The target was a STAS domain-containing protein from Nocardioides, possibly a single domain of a larger chain. The site combined exposed hydrophobic side chains and arginines on helices with acidic residues on a neighbouring strand and loops. The binder was an antibody Fv.

Target sequence: MEEPPFASVVDPATRTVTVTGGVWGFRDVEELDRAITTASTGLTQSITLDLTRAEFLPSLGIGTLLSLRRRMRLHGADLTVVAAPGTVAHRVLMITGVEVVESDG

Starting design: VH: EVQLVESGGGLVQPGGSLRLSCAASGFNIDDYHIHWVRQAPGKGLEWVASILIFAGKTSYADSVKGRFTISADTSKNTAYLQMNSLRAEDTAVYYCARGLSSGAGYWGQGTLVTVSS VL: DIQMTQSPSSLSASVGDRVTITCRASQSIDYKLAWYQQKPGKAPKLLIYSAFRLQSGVPSRFSGSRSGTDFTLTISSLQPEDFATYYCQQSQGGTVTFGQGTKVEIK

Nothing here was measured: the structures and every effect on binding were computational predictions. Antibody residues carry H: or L: for the heavy or light chain, and target residues have no prefix. Numbering runs sequentially along each chain rather than following an antibody scheme.

In the starting model, CDR-H1 met Arg91, Pro85 and the acidic tail, while H:His33 and CDR-H2 covered Met94 and Ile95. The light chain reached Arg73, Asp78, Thr80, Gly97 and Glu99.

Trial 1 was H:Ser102Ala/L:Asp30Gly. The serine, in CDR-H3, had only grazed Val100, as the CDR-L1 aspartate had Arg73. The variant was predicted to bind far more weakly than the start and could not be placed reliably on the target. Such marginal contacts did not explain so large a loss.

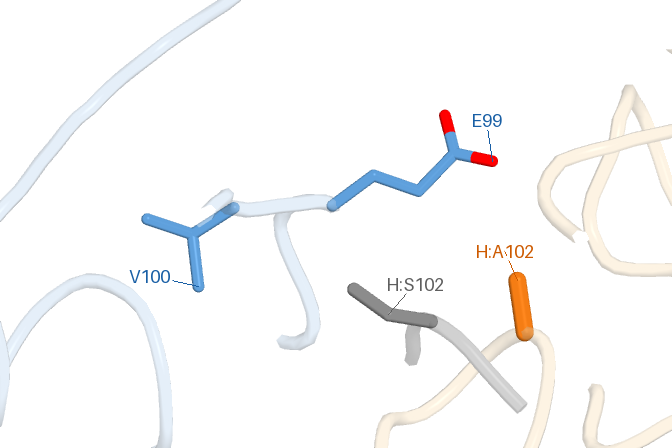
H:Ser102Ala overlaid on the earlier pose, with the old side chain gray, the new one orange, and target residues Glu99 and Val100 blue. Throughout, dashed lines are the polar contacts of just the one model drawn; some don't hold up in repeat predictions, and the text doesn't count them.

Trial 2, H:Leu52Tyr/L:Phe52Trp, enlarged the CDR-H2 leucine lying against Met94 and the CDR-L2 phenylalanine lying against Asp78. It came out far behind in the prediction, with no dependable binding geometry. Either position may have lacked room for a bigger side chain.

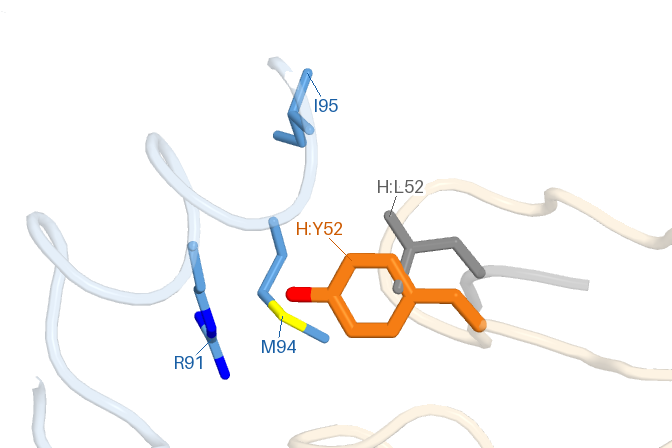
H:Leu52Tyr beside Arg91, Met94 and Ile95.

In trial 3, H:Lys57Tyr/L:Arg53Gln replaced a CDR-H2 lysine that brushed Ile95 and a CDR-L2 arginine that formed a salt bridge with Asp78 while packing and hydrogen bonding against Thr80. Predicted binding was much weaker, and the pose uncertain. The arginine was the likelier loss, since glutamine is shorter and offers the aspartate no opposite charge.

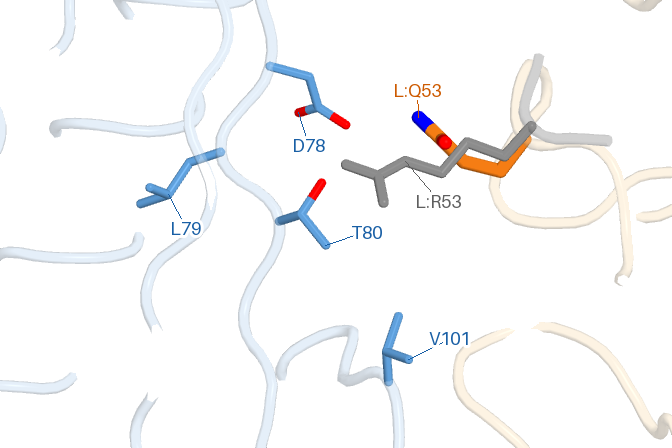
L:Arg53Gln superimposed on the earlier pose, near Asp78 and Thr80.

Trial 4 tested H:Ser101Leu/L:Phe52Tyr, changing a CDR-H3 serine with no consistent partner and the ring resting on Asp78. This design came out behind in the prediction. The tyrosine kept the packing and added a hydrogen bond to Asp78, while the leucine found nothing steady to touch. Possibly a bulky hydrophobic residue suited that loop position poorly, but the contacts did not account for the decline.

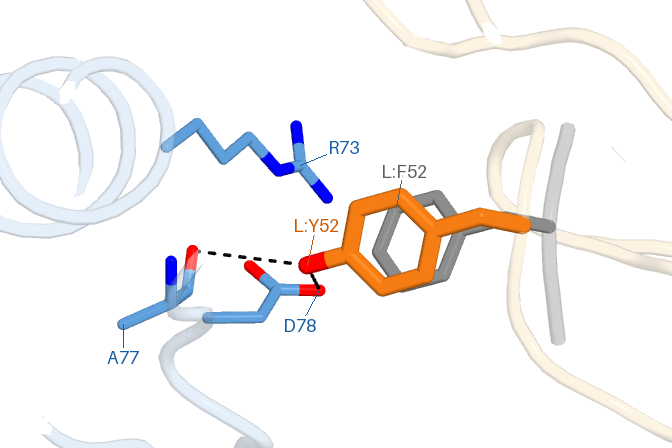
L:Phe52Tyr with Arg73, Ala77 and Asp78.

H:Tyr32Trp/H:Leu52Phe followed in trial 5. The CDR-H1 tyrosine had lain against Pro85 and Glu102 and hydrogen bonded to Asp104, and the leucine had covered Met94. The pair was predicted to bind far more weakly, and no convincing complex emerged. Losing the tyrosine hydroxyl or crowding the methionine could each have contributed.

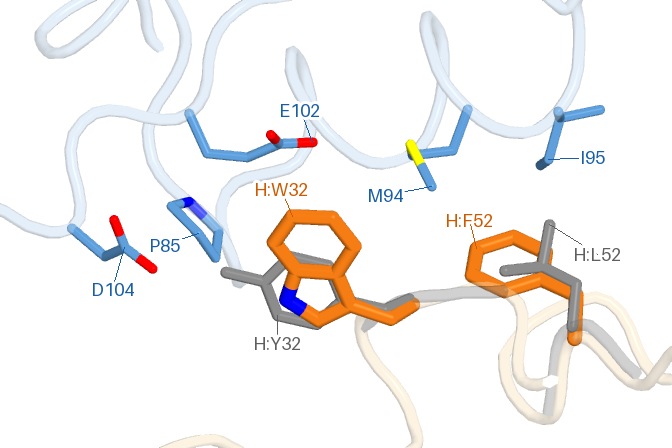
H:Tyr32Trp/H:Leu52Phe laid over the earlier pose, with Pro85, Met94 and Asp104.

Trial 6 combined H:Phe54Arg/H:Arg98Ser/L:Phe52Leu. H:Phe54 in CDR-H2 had spanned Arg91, Met94 and Ile95, H:Arg98 in CDR-H3 had paired with Asp104, and L:Phe52 had rested on Asp78. The prediction put this variant far behind, without a trustworthy pose. An arginine facing hydrophobic side chains and another arginine looked unfavorable, though its effect could not be separated from the others.

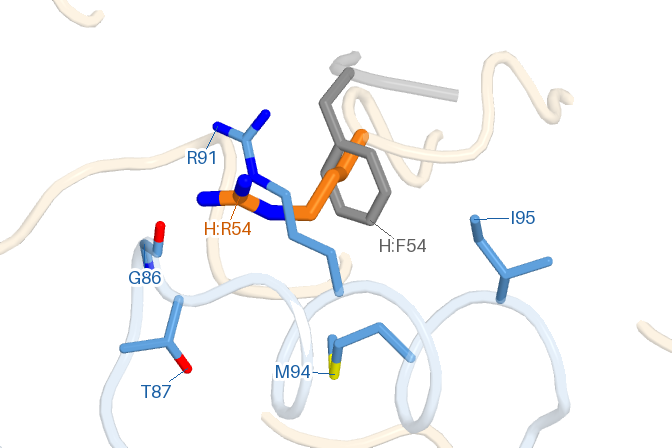
H:Phe54Arg on the earlier pose, facing Arg91, Met94 and Ile95.

Trial 7, H:Gly99Ser/H:Ser102Thr, altered CDR-H3, where the glycine had no stable contact and the serine skimmed Val100. It was predicted to bind more tightly than the start and became the best design so far. H:Thr102 hydrogen bonded to Glu99 through both side chain and backbone, and H:Ser99 just reached Met94. H:Leu100 now packed against Glu102, and H:Ser101 and L:Lys32 against Glu99. Both new residues are less flexible than those they replaced, which may have settled the loop against the target.

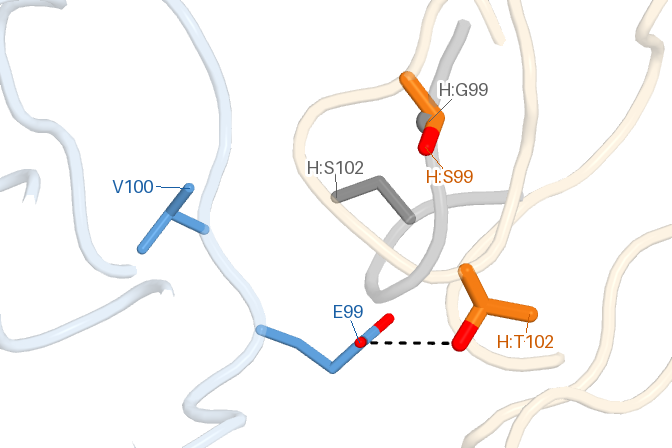
H:Gly99Ser/H:Ser102Thr with Glu99 and Val100.

On that background, trial 8 introduced H:Leu52Trp/H:Arg98Lys. The leucine still sat on Met94, whereas the arginine now had no steady partner. The variant fell far behind in the prediction, its placement unresolved. As with tyrosine and phenylalanine earlier, an aromatic ring in place of H:Leu52 was the natural suspect.

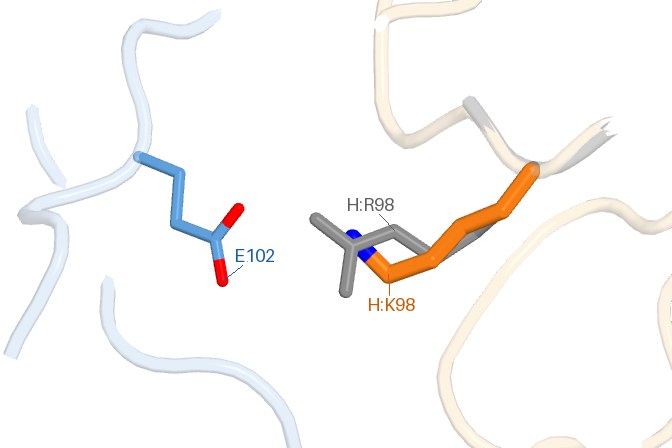
H:Arg98Lys overlaid on the earlier pose, near Glu102.

Trial 9 was H:Leu100Phe/L:Gln55Arg. The CDR-H3 leucine had packed against Met94, Val100 and Glu102, while the CDR-L2 glutamine had no lasting contact. Predicted binding was much tighter, making this the best design so far. The phenylalanine lay among Ala83, Ala84, Pro85, His90 and Val100 to Glu102, and its backbone hydrogen bonded to His90. L:Arg55 had no regular partner, so the ring's broader packing was the more plausible explanation, although it was not tested alone. The gain came despite H:Thr102 losing its hydrogen bonds to Glu99.

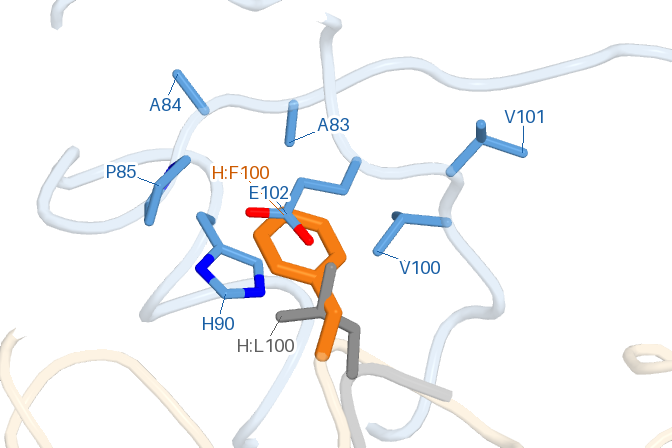
H:Leu100Phe among Ala83, Pro85, His90, Val100 and Glu102.

In trial 10, H:Tyr32Asp/H:Phe54Leu/H:Ala55Pro changed the tyrosine on Pro85 and Glu102, the ring across Arg91, Met94 and Ile95, and a CDR-H2 alanine at the edge of Ile95. This was predicted to bind far more weakly and gave no reliable pose. Lost aromatic surface, an acid near Glu102 and a proline constraining the loop were all possible causes.

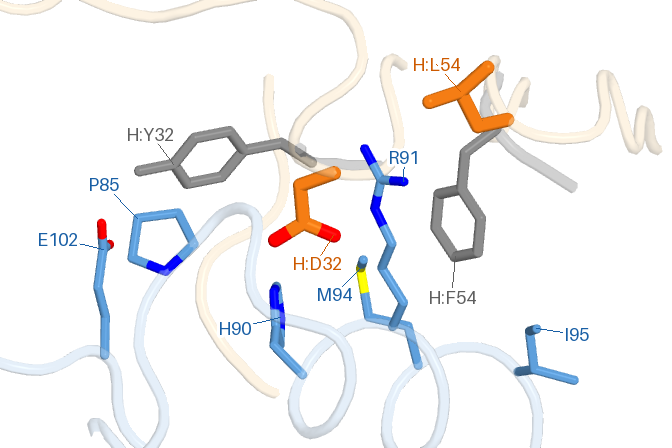
H:Tyr32Asp/H:Phe54Leu superimposed on the earlier pose, with Pro85, Arg91, Met94 and Glu102.

Trial 11 tried H:Ala104Ile/L:Phe52Tyr/L:Val96Leu. The phenylalanine by now only brushed Arg73 and Asp78, and neither the CDR-H3 alanine nor the CDR-L3 valine consistently met the target. The variant came out ahead in the prediction and was carried forward as the best design so far. L:Tyr52 packed and hydrogen bonded against Asp78, H:Tyr32 moved its hydrogen bond from Glu102 to Asp104, and H:Arg98 exchanged a salt bridge with Glu102 for a hydrogen bond to the Gly105 backbone. The larger aliphatic residues made no steady target contact but may have adjusted the loops from within. Since the same tyrosine had appeared in trial 4, its hydrogen bond alone did not guarantee a gain.

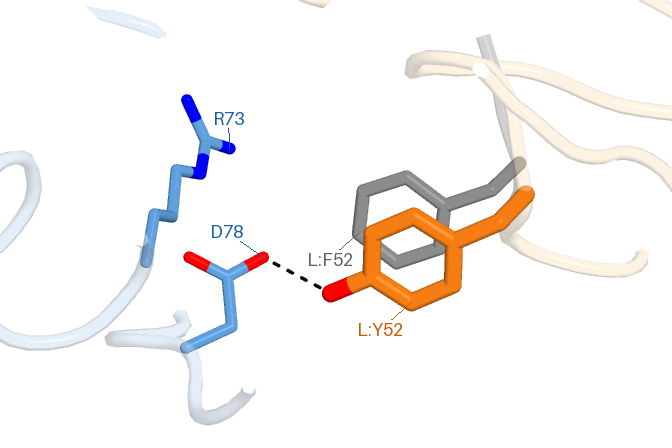
L:Phe52Tyr next to Arg73 and Asp78.

Trial 12, L:Tyr31Trp/L:Tyr52Gln/L:Arg53Tyr, replaced the CDR-L1 ring on Arg73, the tyrosine bonded to Asp78, and the arginine holding Asp78 and Thr80. It finished far behind in the prediction, with no well-defined complex. The arginine had sat close to the like-charged Arg73, but any relief from repulsion was probably outweighed by disturbing the hold on the strand.

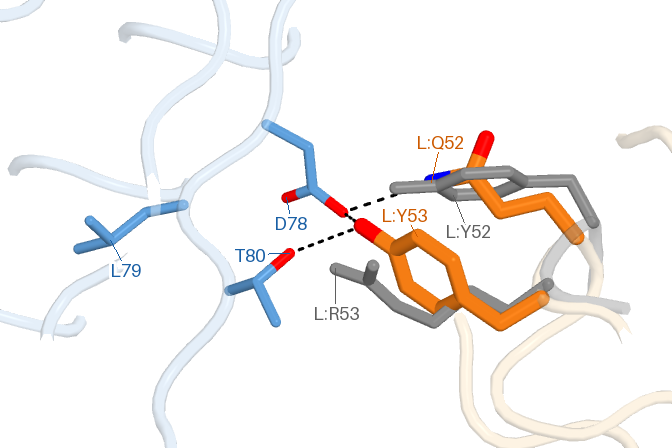
L:Tyr52Gln/L:Arg53Tyr beside Asp78, Leu79 and Thr80.

Trial 13 made H:Asp30Phe/H:Tyr32Asn in CDR-H1, where the aspartate had formed a salt bridge with Arg91 and the tyrosine had engaged Pro85, Glu102 and Asp104. Much weaker binding was predicted. The phenylalanine leaned on Arg91 without complementing its charge, and the asparagine scarcely reached Pro85, apparently too short to bridge to the acidic tail.

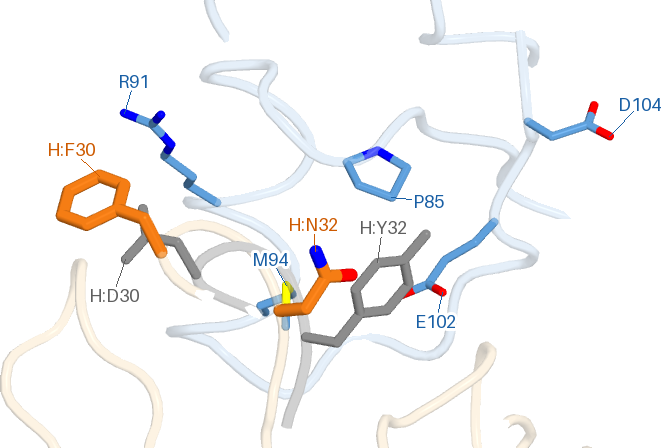
H:Asp30Phe/H:Tyr32Asn with Pro85, Arg91, Glu102 and Asp104.

Trial 14, H:Phe54Tyr/L:Tyr31Phe, added a hydroxyl to the ring on Arg91, Met94 and Ile95 and removed one from the ring on Arg73. The prediction placed it behind the best design so far. L:Phe31 still lay against Arg73. H:Tyr54 stayed on Arg91 and hydrogen bonded to its backbone but no longer covered Met94 and Ile95, suggesting that the new bond was poor compensation for hydrophobic packing.

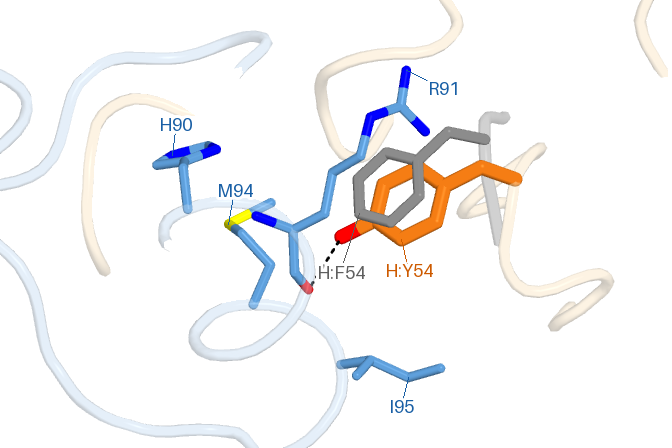
H:Phe54Tyr beside His90, Arg91, Met94 and Ile95.

H:Asp31Asn/H:Ser101Glu/L:Arg55Tyr made up trial 15. The CDR-H1 aspartate had touched Pro85 and paired with Arg91, the serine had hydrogen bonded with Val100 and Glu102, and the arginine had grazed Gly105. The variant was predicted to bind far more weakly. Its pose shifted, taking H:Asn31 to Gly25, Phe26 and Arg27, and H:Glu101 to the fringe of Pro58 and Ser59. Removing a charge that suited Arg91 while adding an acid beside an acidic loop may have disfavored the original arrangement.

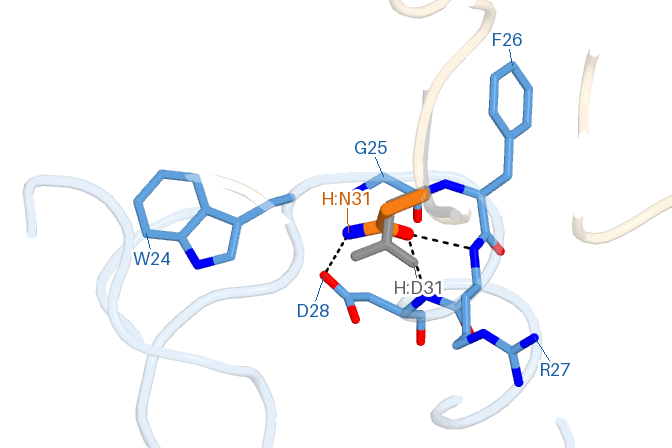
H:Asp31Asn near Gly25, Phe26 and Arg27, with the old binder laid onto the new pose.

Trial 16 was H:Tyr106Lys/L:Arg53Gln, changing a CDR-H3 tyrosine that skimmed Gly105 and the arginine on Asp78 and Thr80. It came out behind in the prediction. The lysine found no stable partner, and the glutamine hydrogen bonded to Asp78 but gave up the salt bridge and Thr80. Together with trial 3, this suggested that arginine's charge and reach mattered here.

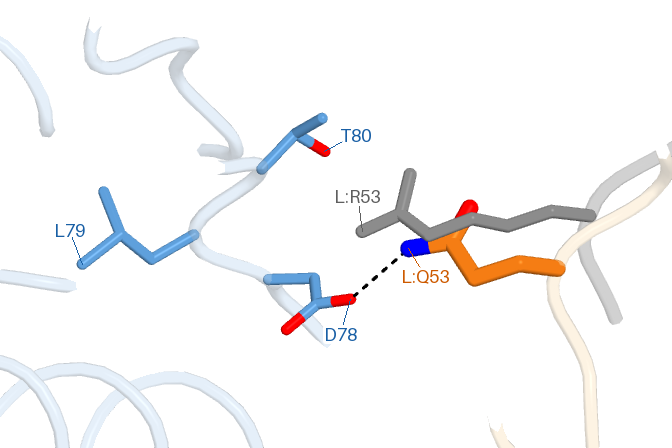
L:Arg53Gln with Asp78, Leu79 and Thr80.

In trial 17, H:Leu52Phe/H:Tyr106Trp enlarged the leucine on Met94 and the tyrosine near Gly105. Binding was predicted to be far weaker. The tryptophan made no steady contact. The new phenylalanine reached both Met94 and Ile95, but H:Phe54 lost Met94 and H:Asp30 lost its salt bridge to Arg91, so the ring seemed to gain its place at its neighbours' expense.

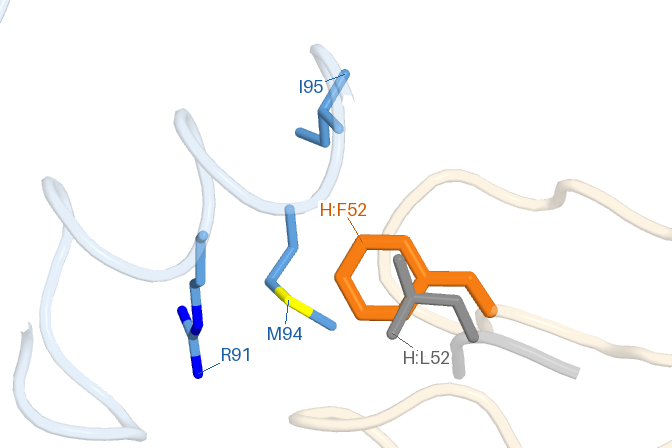
H:Leu52Phe facing Arg91, Met94 and Ile95.

Trial 18 tested H:Ser99Arg/H:Phe100Leu/H:Thr102Ser. In the best design so far, the serine brushed Met94, the phenylalanine lay on Val101 and Gly105, and the threonine rested on Glu99. The variant came out far behind in the prediction. The arginine gained packing on Met94 and a salt bridge to Glu102, but the leucine and serine made only glancing contacts. Looser packing along CDR-H3 probably cost more than the charge pair returned.

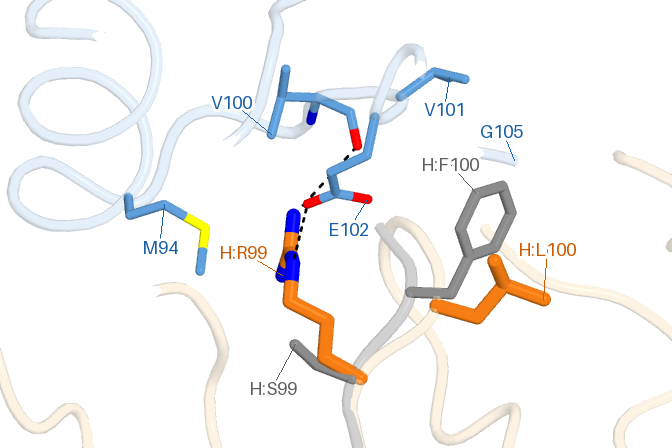
H:Ser99Arg/H:Phe100Leu with Met94, Val101, Glu102 and Gly105.

The best design overall was that of trial 11, carrying H:Gly99Ser/H:Leu100Phe/H:Ser102Thr/H:Ala104Ile and L:Phe52Tyr/L:Gln55Arg/L:Val96Leu. It was predicted to bind far more tightly than the start, with a confidently modelled interface.

Final design: VH: EVQLVESGGGLVQPGGSLRLSCAASGFNIDDYHIHWVRQAPGKGLEWVASILIFAGKTSYADSVKGRFTISADTSKNTAYLQMNSLRAEDTAVYYCARSFSTGIGYWGQGTLVTVSS VL: DIQMTQSPSSLSASVGDRVTITCRASQSIDYKLAWYQQKPGKAPKLLIYSAYRLRSGVPSRFSGSRSGTDFTLTISSLQPEDFATYYCQQSQGGTLTFGQGTKVEIK

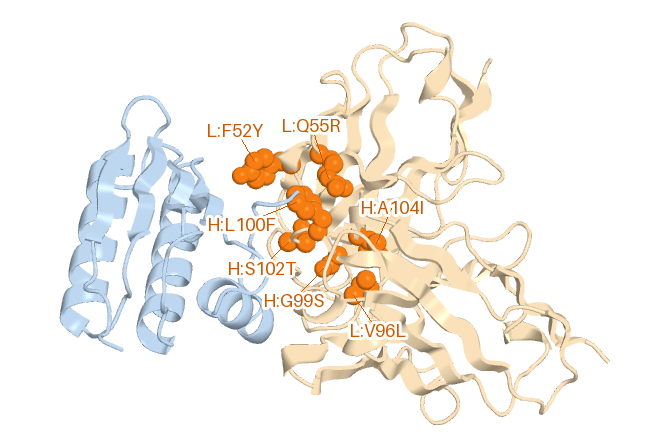
The whole final complex, with the target pale blue, the binder pale orange, and side chains that differ from the start as orange spheres.

Because mutations always came in groups, the preferences at single positions remain inferences. Around Arg91, Met94 and Ile95, the predictions favored acids at H:Asp30 and H:Asp31 to pair with the arginine, and a nonpolar cover from H:Leu52 and H:Phe54, with H:Tyr32 linking Pro85 to the acidic tail. Along the loop from Glu99 to Gly105, they favored a closely fitted CDR-H3, with an aromatic H:Phe100, a small hydrogen-bonding H:Ser101 and a branched H:Thr102. At Asp78 and Thr80, they favored the long, positive L:Arg53 beside a ring such as L:Tyr52. They went against designs that put an aromatic in place of H:Leu52, made H:Phe54 polar, replaced H:Tyr32 or removed the charges facing Arg91 and Asp78, even when the substitute made a new contact of its own.